# Mutational analysis of a nanobody designed against a Haloplanus protein

The target was a carboxypeptidase regulatory-like domain-containing protein from Haloplanus.

Target sequence: MRRRRLLALLGSLSLAGCTGGPGDPITSLAVNKDDTAHTVAARVVRDEQVVIEGTVTVDAEGVAELGTTPWRAGRYRVTARVDGEPALDETVRAEEWFNQLDVVVDADGSVELNRARAA

Starting nanobody, numbered sequentially along its chain: EVQLLESGGGLVQPGGSLRLSCAASGRTLSNYDMAWFRQAPGKERELVSEINSDGSTDYADSVKGRFTISRDNSKNTLYLQMNSLKPEDTAVYYCNADKRLGTINLDYWGQGTLVTVSS

Predicted starting complex, target first:
Amino acid sequence: MRRRRLLALLGSLSLAGCTGGPGDPITSLAVNKDDTAHTVAARVVRDEQVVIEGTVTVDAEGVAELGTTPWRAGRYRVTARVDGEPALDETVRAEEWFNQLDVVVDADGSVELNRARAA
Amino acid sequence: EVQLLESGGGLVQPGGSLRLSCAASGRTLSNYDMAWFRQAPGKERELVSEINSDGSTDYADSVKGRFTISRDNSKNTLYLQMNSLKPEDTAVYYCNADKRLGTINLDYWGQGTLVTVSS
Repeated sequence: MRRRRLLALLGSLSLAGCTGGPGDPITSLAVNKDDTAHTVAARVVRDEQVVIEGTVTVDAEGVAELGTTPWRAGRYRVTARVDGEPALDETVRAEEWFNQLDVVVDADGSVELNRARAA
Repeated sequence: EVQLLESGGGLVQPGGSLRLSCAASGRTLSNYDMAWFRQAPGKERELVSEINSDGSTDYADSVKGRFTISRDNSKNTLYLQMNSLKPEDTAVYYCNADKRLGTINLDYWGQGTLVTVSS
């Protein structure tokens, strides 16, 4: 219990003590901070190739997986619709490894892209 | 919007008892891990006790056997029963609610309630 709280305070996820590295795939999650369920449809294009495409319904204050793809450096364009409405169209250029590329529905209804390294 | 409101703090003699309450509003927190932290003057905030969403509990060694954490999900309220109080229990006590969403953490704090144990 106390170790779990310390890990949460450090901002790291409690992923089974794993350390991430370039061999780990990118996971794209739909994260719902809002108090009502949302349907998130997202598409990740790397250098003109669709590498993740998924649609999930995410419960209030919940998370669901959109998909995974092997890590590669490149240009990532993420588009998403929330409840059928266009909500995100962002491009990031990634030259250093990461393993999380998430579509986040905030509590105020805004939608943002989160790129992170998770353990 | 989630709000946490502590109550039940006050002045008590050594050996006395207090019951702290933390009423949550804005969302049902039954799926959250909840905790009491405390901060004495000049010291770092420390975990006192936690109760996970599955009902499991844990306590700091300094309060084991004297304090009891509990929750009533039907009232969206967290409790701390504090018995056999000692001067070293003097602190501001904070309610905390926490839920992990992938790499993102929903983390809420109350404003605190002062407990003073003095002869």

Binding was never measured, and all structures and outcomes described here are computational predictions.

## 1. R100F and L101Y

The CDR3 mutant R100F/L101Y ranked lower than the starting sequence. Binder R100 had made no consistent contact, whereas L101 had rested against target V31, K33, E61 and G62. The mutant could not be placed with confidence. Tyrosine may have been too bulky for the leucine site, but the two effects could not be separated.

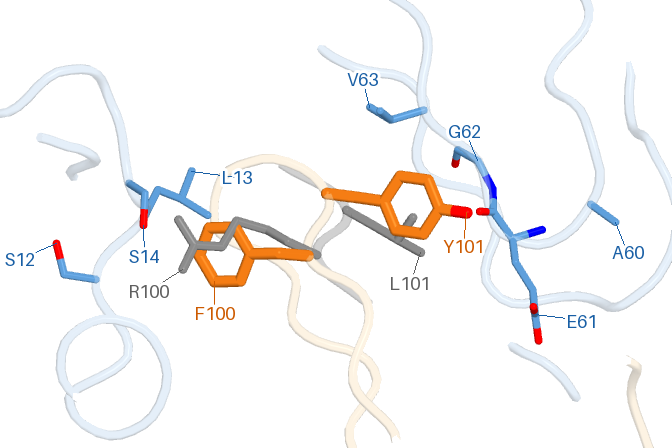
R100F and L101Y overlaid on the parent pose near target E61, G62 and V63, with old side chains in gray, new ones in orange and target residues in blue. Each close-up shows one of several predicted models, with close polar atoms joined by dashes; the text follows the consensus of the predictions, so the two can differ.

## 2. T103H and I104L

Together, T103H and I104L in CDR3 outperformed the starting sequence in silico and became the parent sequence. Binder T103 had contacted target Q100 and A118 and hydrogen-bonded to N114. Histidine instead hydrogen-bonded to D102 while lying against L29, Q100 and D102. Binder L104 kept the isoleucine's contacts with target V31, V104 and N114. An imidazole is a plausible partner for an aspartate, although either mutation could have supplied the gain.

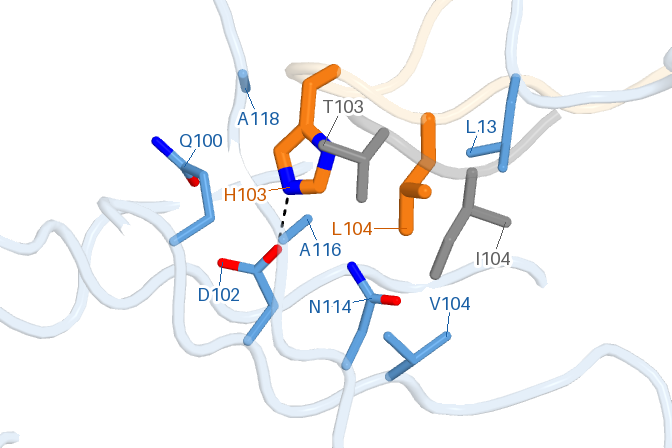
T103H and I104L with target Q100, D102, V104 and N114.

## 3. L106I

L106I, also in CDR3, was predicted to strengthen binding and was carried forward. Both side chains lay against target K33 and E61, but the pose shifted. Binder N105 gained a backbone hydrogen bond to K33 and binder K99 settled against E61, while H103 lost its packing with target D102 but kept the hydrogen bond. Branching closer to the backbone may have favored this arrangement of the loop.

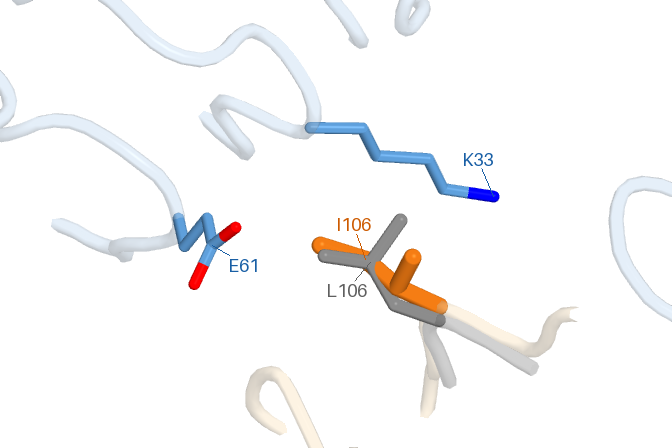
L106I beside target K33 and E61.

## 4. L101Q

The CDR3 mutant L101Q ranked far below the parent sequence. Leucine had covered target V31, K33, E61 and G62, and with glutamine no reliable complex emerged. The site probably called for a nonpolar group, since an amide pressed against valine gives up its hydrogen bonds to water with little in return.

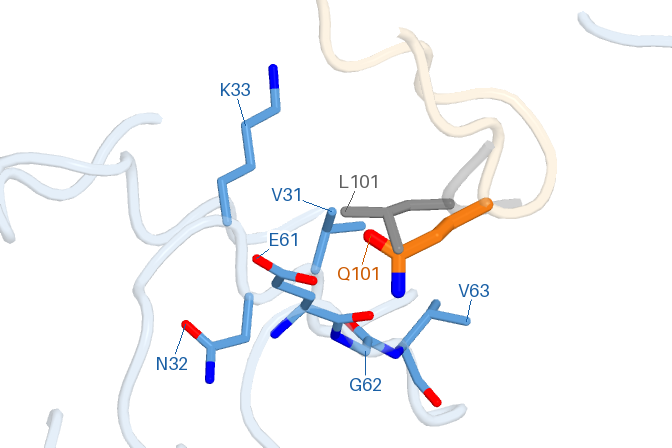
L101Q overlaid on the parent pose near target V31, K33, E61 and G62.

## 5. R27H and H103R

Combining R27H in CDR1 with H103R in CDR3 was predicted to weaken binding greatly. Binder R27 had formed a salt bridge with target E61, hydrogen-bonded to the K33 backbone and contacted D34 and D35. Binder H103 had hydrogen-bonded to target Q100 and D102. The mutant's placement was uncertain, and either change could have been responsible: histidine lacks arginine's reach and dependable charge, while arginine may overshoot a histidine's partners.

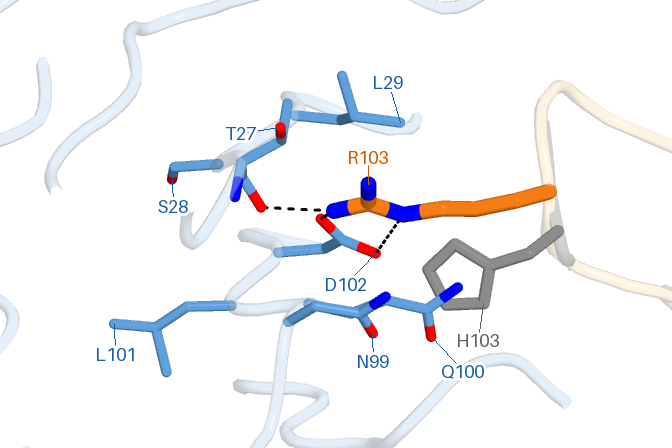
H103R with target L29, Q100 and D102.

## 6. R27G

R27G underperformed the parent sequence by a wide margin in silico. Glycine removed the CDR1 side chain that had reached target D34, D35 and E61, and no dependable pose remained. This single mutation suggested that a long, positively charged residue mattered at the acidic patch, though added backbone flexibility may also have contributed.

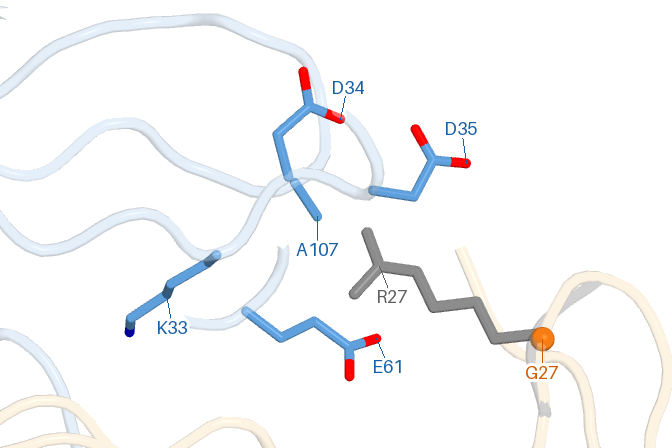
R27G overlaid on the parent pose near target K33, D34, D35 and E61.

## 7. R100L

The CDR3 mutation R100L ranked lower than the parent sequence. Arginine had only grazed target L7, and leucine found no stable partner, although binder L47 and D58 gained contacts with target M1. These contacts did not explain the decline. A charged side chain may simply have suited this apparently exposed position better.

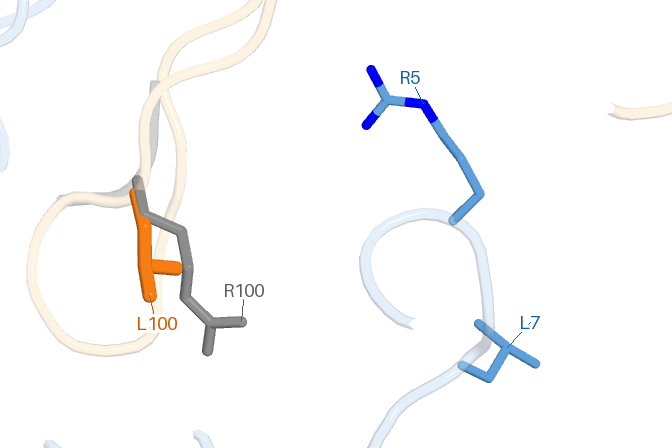
R100L near target R5 and L7.

## 8. E50V and L104P

With E50V in CDR2 and L104P in CDR3, the mutant ranked far lower. Binder E50 had been marginally in contact with target R2, R3 and R4, while L104 had lain against V31 and N114. The resulting complex was poorly defined. Proline shortens the side chain and constrains the backbone, making it the likelier cause, but it was not tested alone.

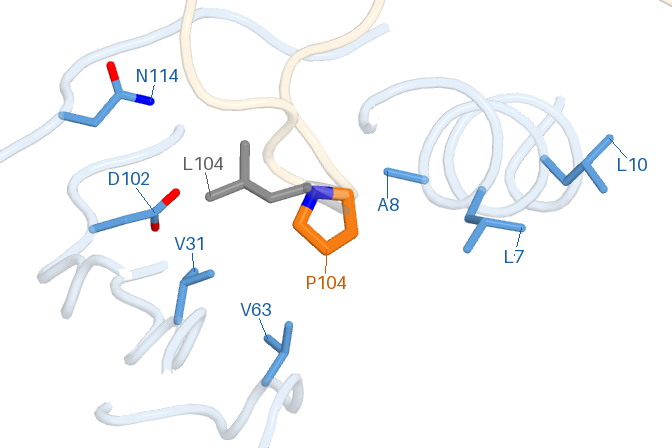
L104P with target V31, D102 and N114.

## 9. Y32F and R100V

Y32F in CDR1, paired with R100V in CDR3, was predicted to weaken binding substantially, and no trustworthy pose was obtained. Binder Y32 had both contacted and hydrogen-bonded to target E61, whereas R100 had merely brushed L7. Phenylalanine lacks the hydroxyl for that bond. However, a nonpolar residue at binder position 100 had already ranked lower on its own, so both mutations may have contributed.

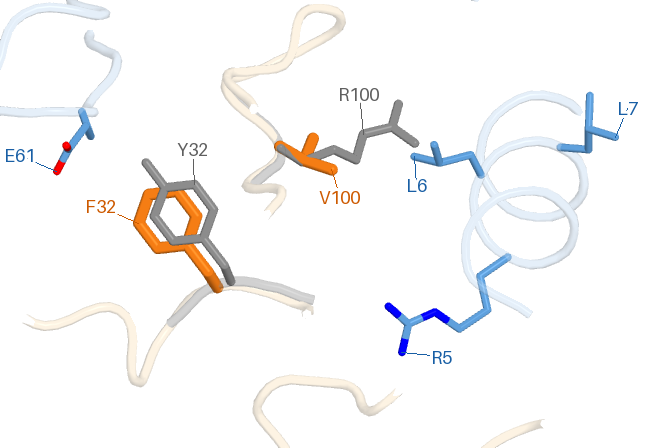
Y32F and R100V with target L7 and E61.

## 10. D58N and L101R

The mutant carrying D58N in CDR2 and L101R in CDR3 underperformed markedly in silico. Binder D58 had scarcely reached target R2, while L101 had occupied the site around V31 and G62. No convincing arrangement was found for the mutant. Arginine probably fitted poorly on this nonpolar surface beside target K33, consistent with the glutamine result, although D58N was not excluded as a cause.

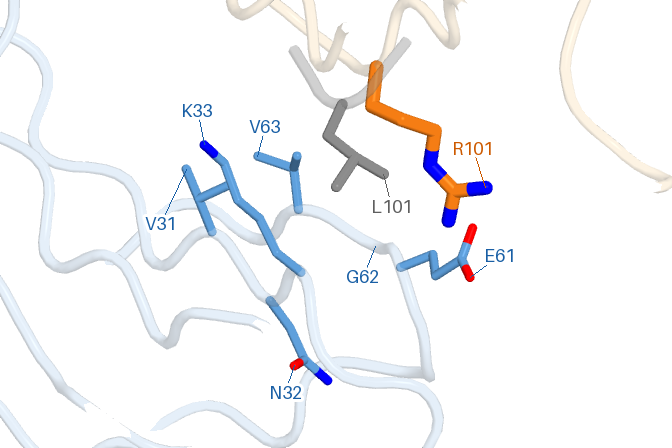
L101R among target V31, K33, E61 and G62.

## 11. K99Y and H103F

Introducing K99Y and H103F into CDR3 ranked the mutant far below the parent sequence and left its pose unresolved. Binder K99 had formed a salt bridge with target E61 and a hydrogen bond to its backbone, while H103 had bonded to target Q100 and D102. Tyrosine carries no positive charge and phenylalanine cannot make histidine's hydrogen bonds, so either loss might have sufficed.

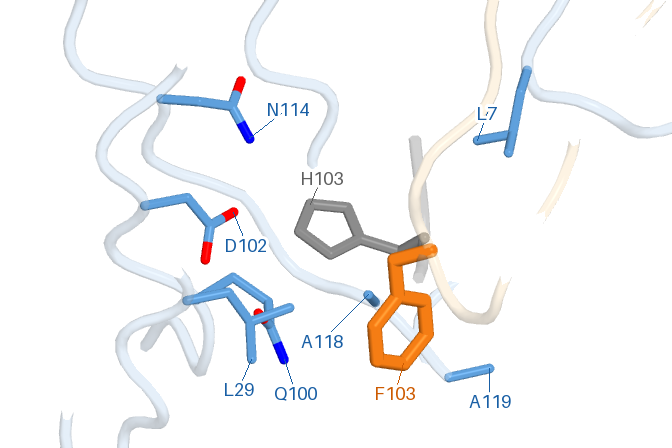
H103F overlaid on the parent pose near target Q100, D102 and A118.

## 12. E50Q and D58L

The CDR2 mutations E50Q and D58L left the ranking essentially unchanged and were not retained. Both acidic residues had sat loosely by the target's N-terminal arginines. In a shifted pose, binder Q50 contacted target R5 and L58 had no regular partner. Neither negative charge therefore appeared essential.

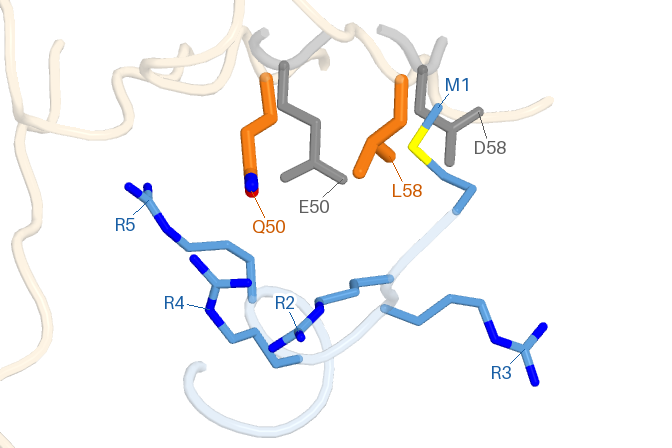
E50Q and D58L near target residues M1 to R5.

## 13. L101I and Y108F

The CDR3 pair L101I and Y108F far outperformed the parent sequence in silico and replaced it. Binder I101 kept the contacts with target V31, E61 and G62 but exchanged K33 for V63. Binder F108 lay against target A107, where tyrosine had made no lasting contact. Binder R27 and K99 lost their packing with E61 but kept their salt bridges. Better nonpolar contact was a plausible explanation, though neither mutation could be credited individually.

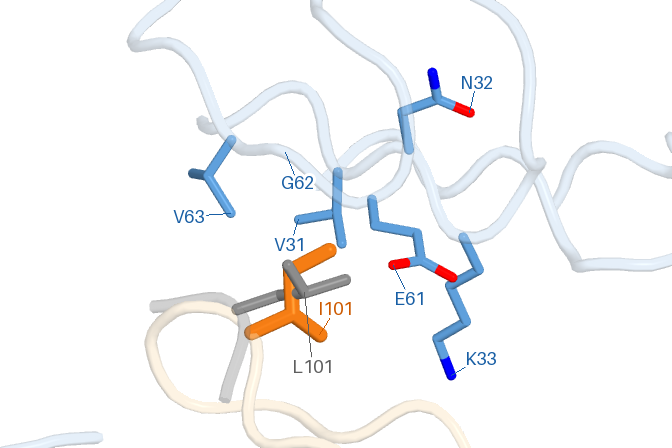
L101I with target V31, E61, G62 and V63.

## 14. N52D and L104A

N52D in CDR2 with L104A in CDR3 ranked lower than the new parent sequence. Binder position 52 made no persistent contact in either form. Leucine at 104 had met target V31 and N114, but alanine only skimmed V31. The pose moved and binder I101 lost target G62, suggesting that the smaller side chain left the loop less well supported.

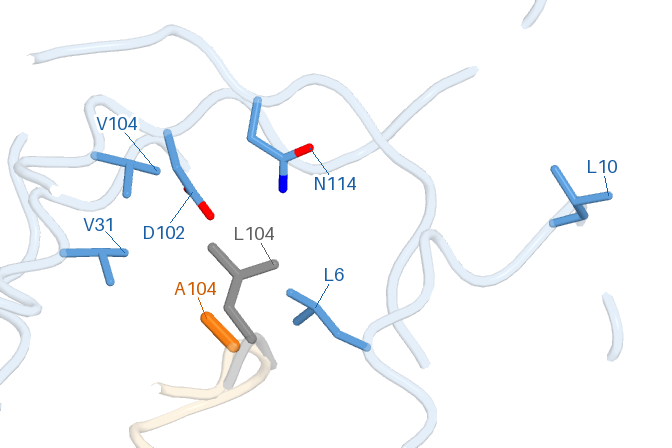
L104A with target V31, V104 and N114.

## 15. Y32N

By itself, Y32N in CDR1 was predicted to weaken binding sharply. Tyrosine had leaned on and hydrogen-bonded to target E61, whereas asparagine made no sustained contact. The pose shifted and binder I101 lost target V63, which new contacts with target R2 and R4 did not offset. Considered alongside Y32F, this suggested a need for both the ring's reach and its hydroxyl.

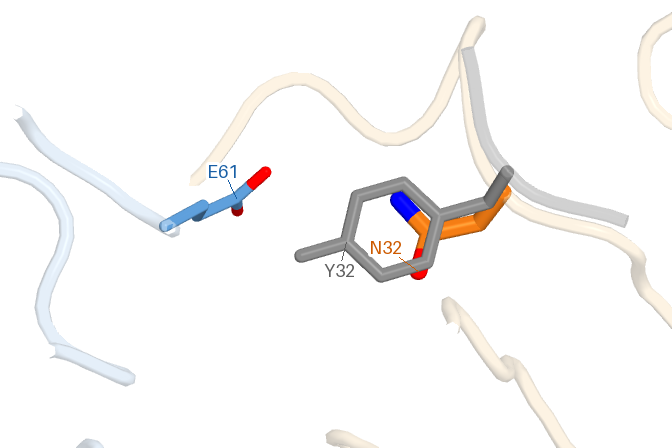
Y32N beside target E61.

## 16. G26S and K99R

The combination of G26S in CDR1 and K99R in CDR3 ranked far lower, with no well-determined complex. Binder G26 had been at the fringe of target D35, and K99 had formed a salt bridge with E61. Arginine preserved the charge, so its larger end group may have fitted poorly. Alternatively, serine may have disturbed a loop conformation that relied on glycine.

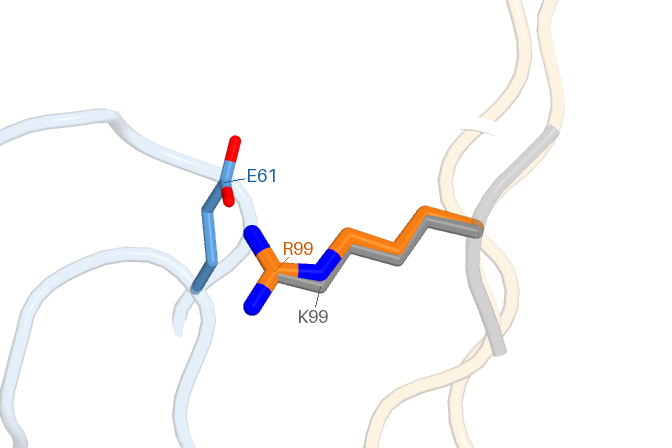
K99R overlaid on the parent pose beside target E61.

## 17. T28N and N52K

T28N in CDR1 and N52K in CDR2 performed about as well as the parent sequence in silico, which was kept. Neither position engaged the target consistently before or after mutation. This tolerance also pointed to L104A as the likelier cause of the decline in mutant 14.

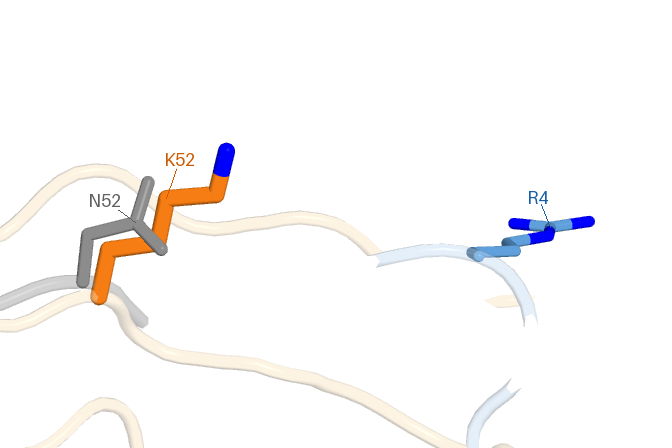
N52K near target R4.

## 18. H103N and L104V

The CDR3 mutant H103N/L104V underperformed in silico and was discarded. Asparagine reproduced histidine's hydrogen bonds to target Q100 and D102 and its contact with A118. Valine kept target N114 but traded V31 for K33. As the pose shifted, binder I101 also gained K33 and lost G62 and V63. The shorter side chain at 104 was the more probable cause, as with alanine, but was not isolated.

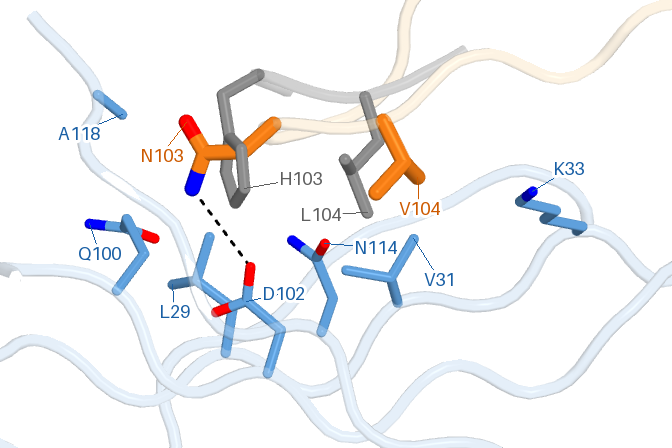
H103N and L104V with target V31, K33, Q100, D102 and N114.

## Final design and requirements of the target

Mutant 13 was the best design overall. It carried L101I, T103H, I104L, L106I and Y108F, ranked far above the starting sequence and had a confidently predicted interface.

Final sequence: EVQLLESGGGLVQPGGSLRLSCAASGRTLSNYDMAWFRQAPGKERELVSEINSDGSTDYADSVKGRFTISRDNSKNTLYLQMNSLKPEDTAVYYCNADKRIGHLNIDFWGQGTLVTVSS

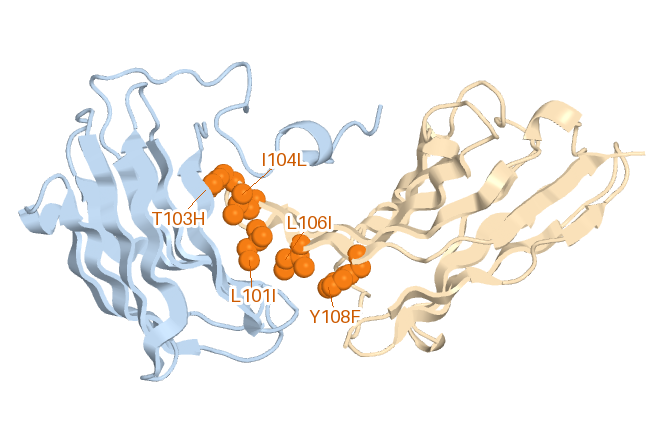
The final complex, with the target in pale blue, the binder in pale orange and side chains that differ from the start as orange spheres.

The predictions favored a binder that surrounded target E61 with salt bridges from R27 and K99 and a hydrogen bond from Y32. Single mutations supported arginine at 27 and tyrosine at 32, while the evidence for lysine at 99 came only from double mutants.

Along CDR3, the preferred pattern was isoleucine at 101 against target V31, G62 and V63, leucine at 104 against V31 and N114, and isoleucine at 106 against K33 and E61. Binder H103 supplied hydrogen bonds to target Q100 and D102, the N105 backbone bonded to K33, and F108 met A107. Binder F37 and N96 also contacted target R2, but contacts with this N-terminal segment varied between models, and the tested CDR2 positions appeared comparatively tolerant.

The predictions disfavored removing the binder's partners for E61, placing polar or aromatic residues at 101, shortening 104 or making it proline, introducing arginine or phenylalanine at 103, and making 100 nonpolar. Several of these cautions rested on paired mutations, and all remained experimentally untested.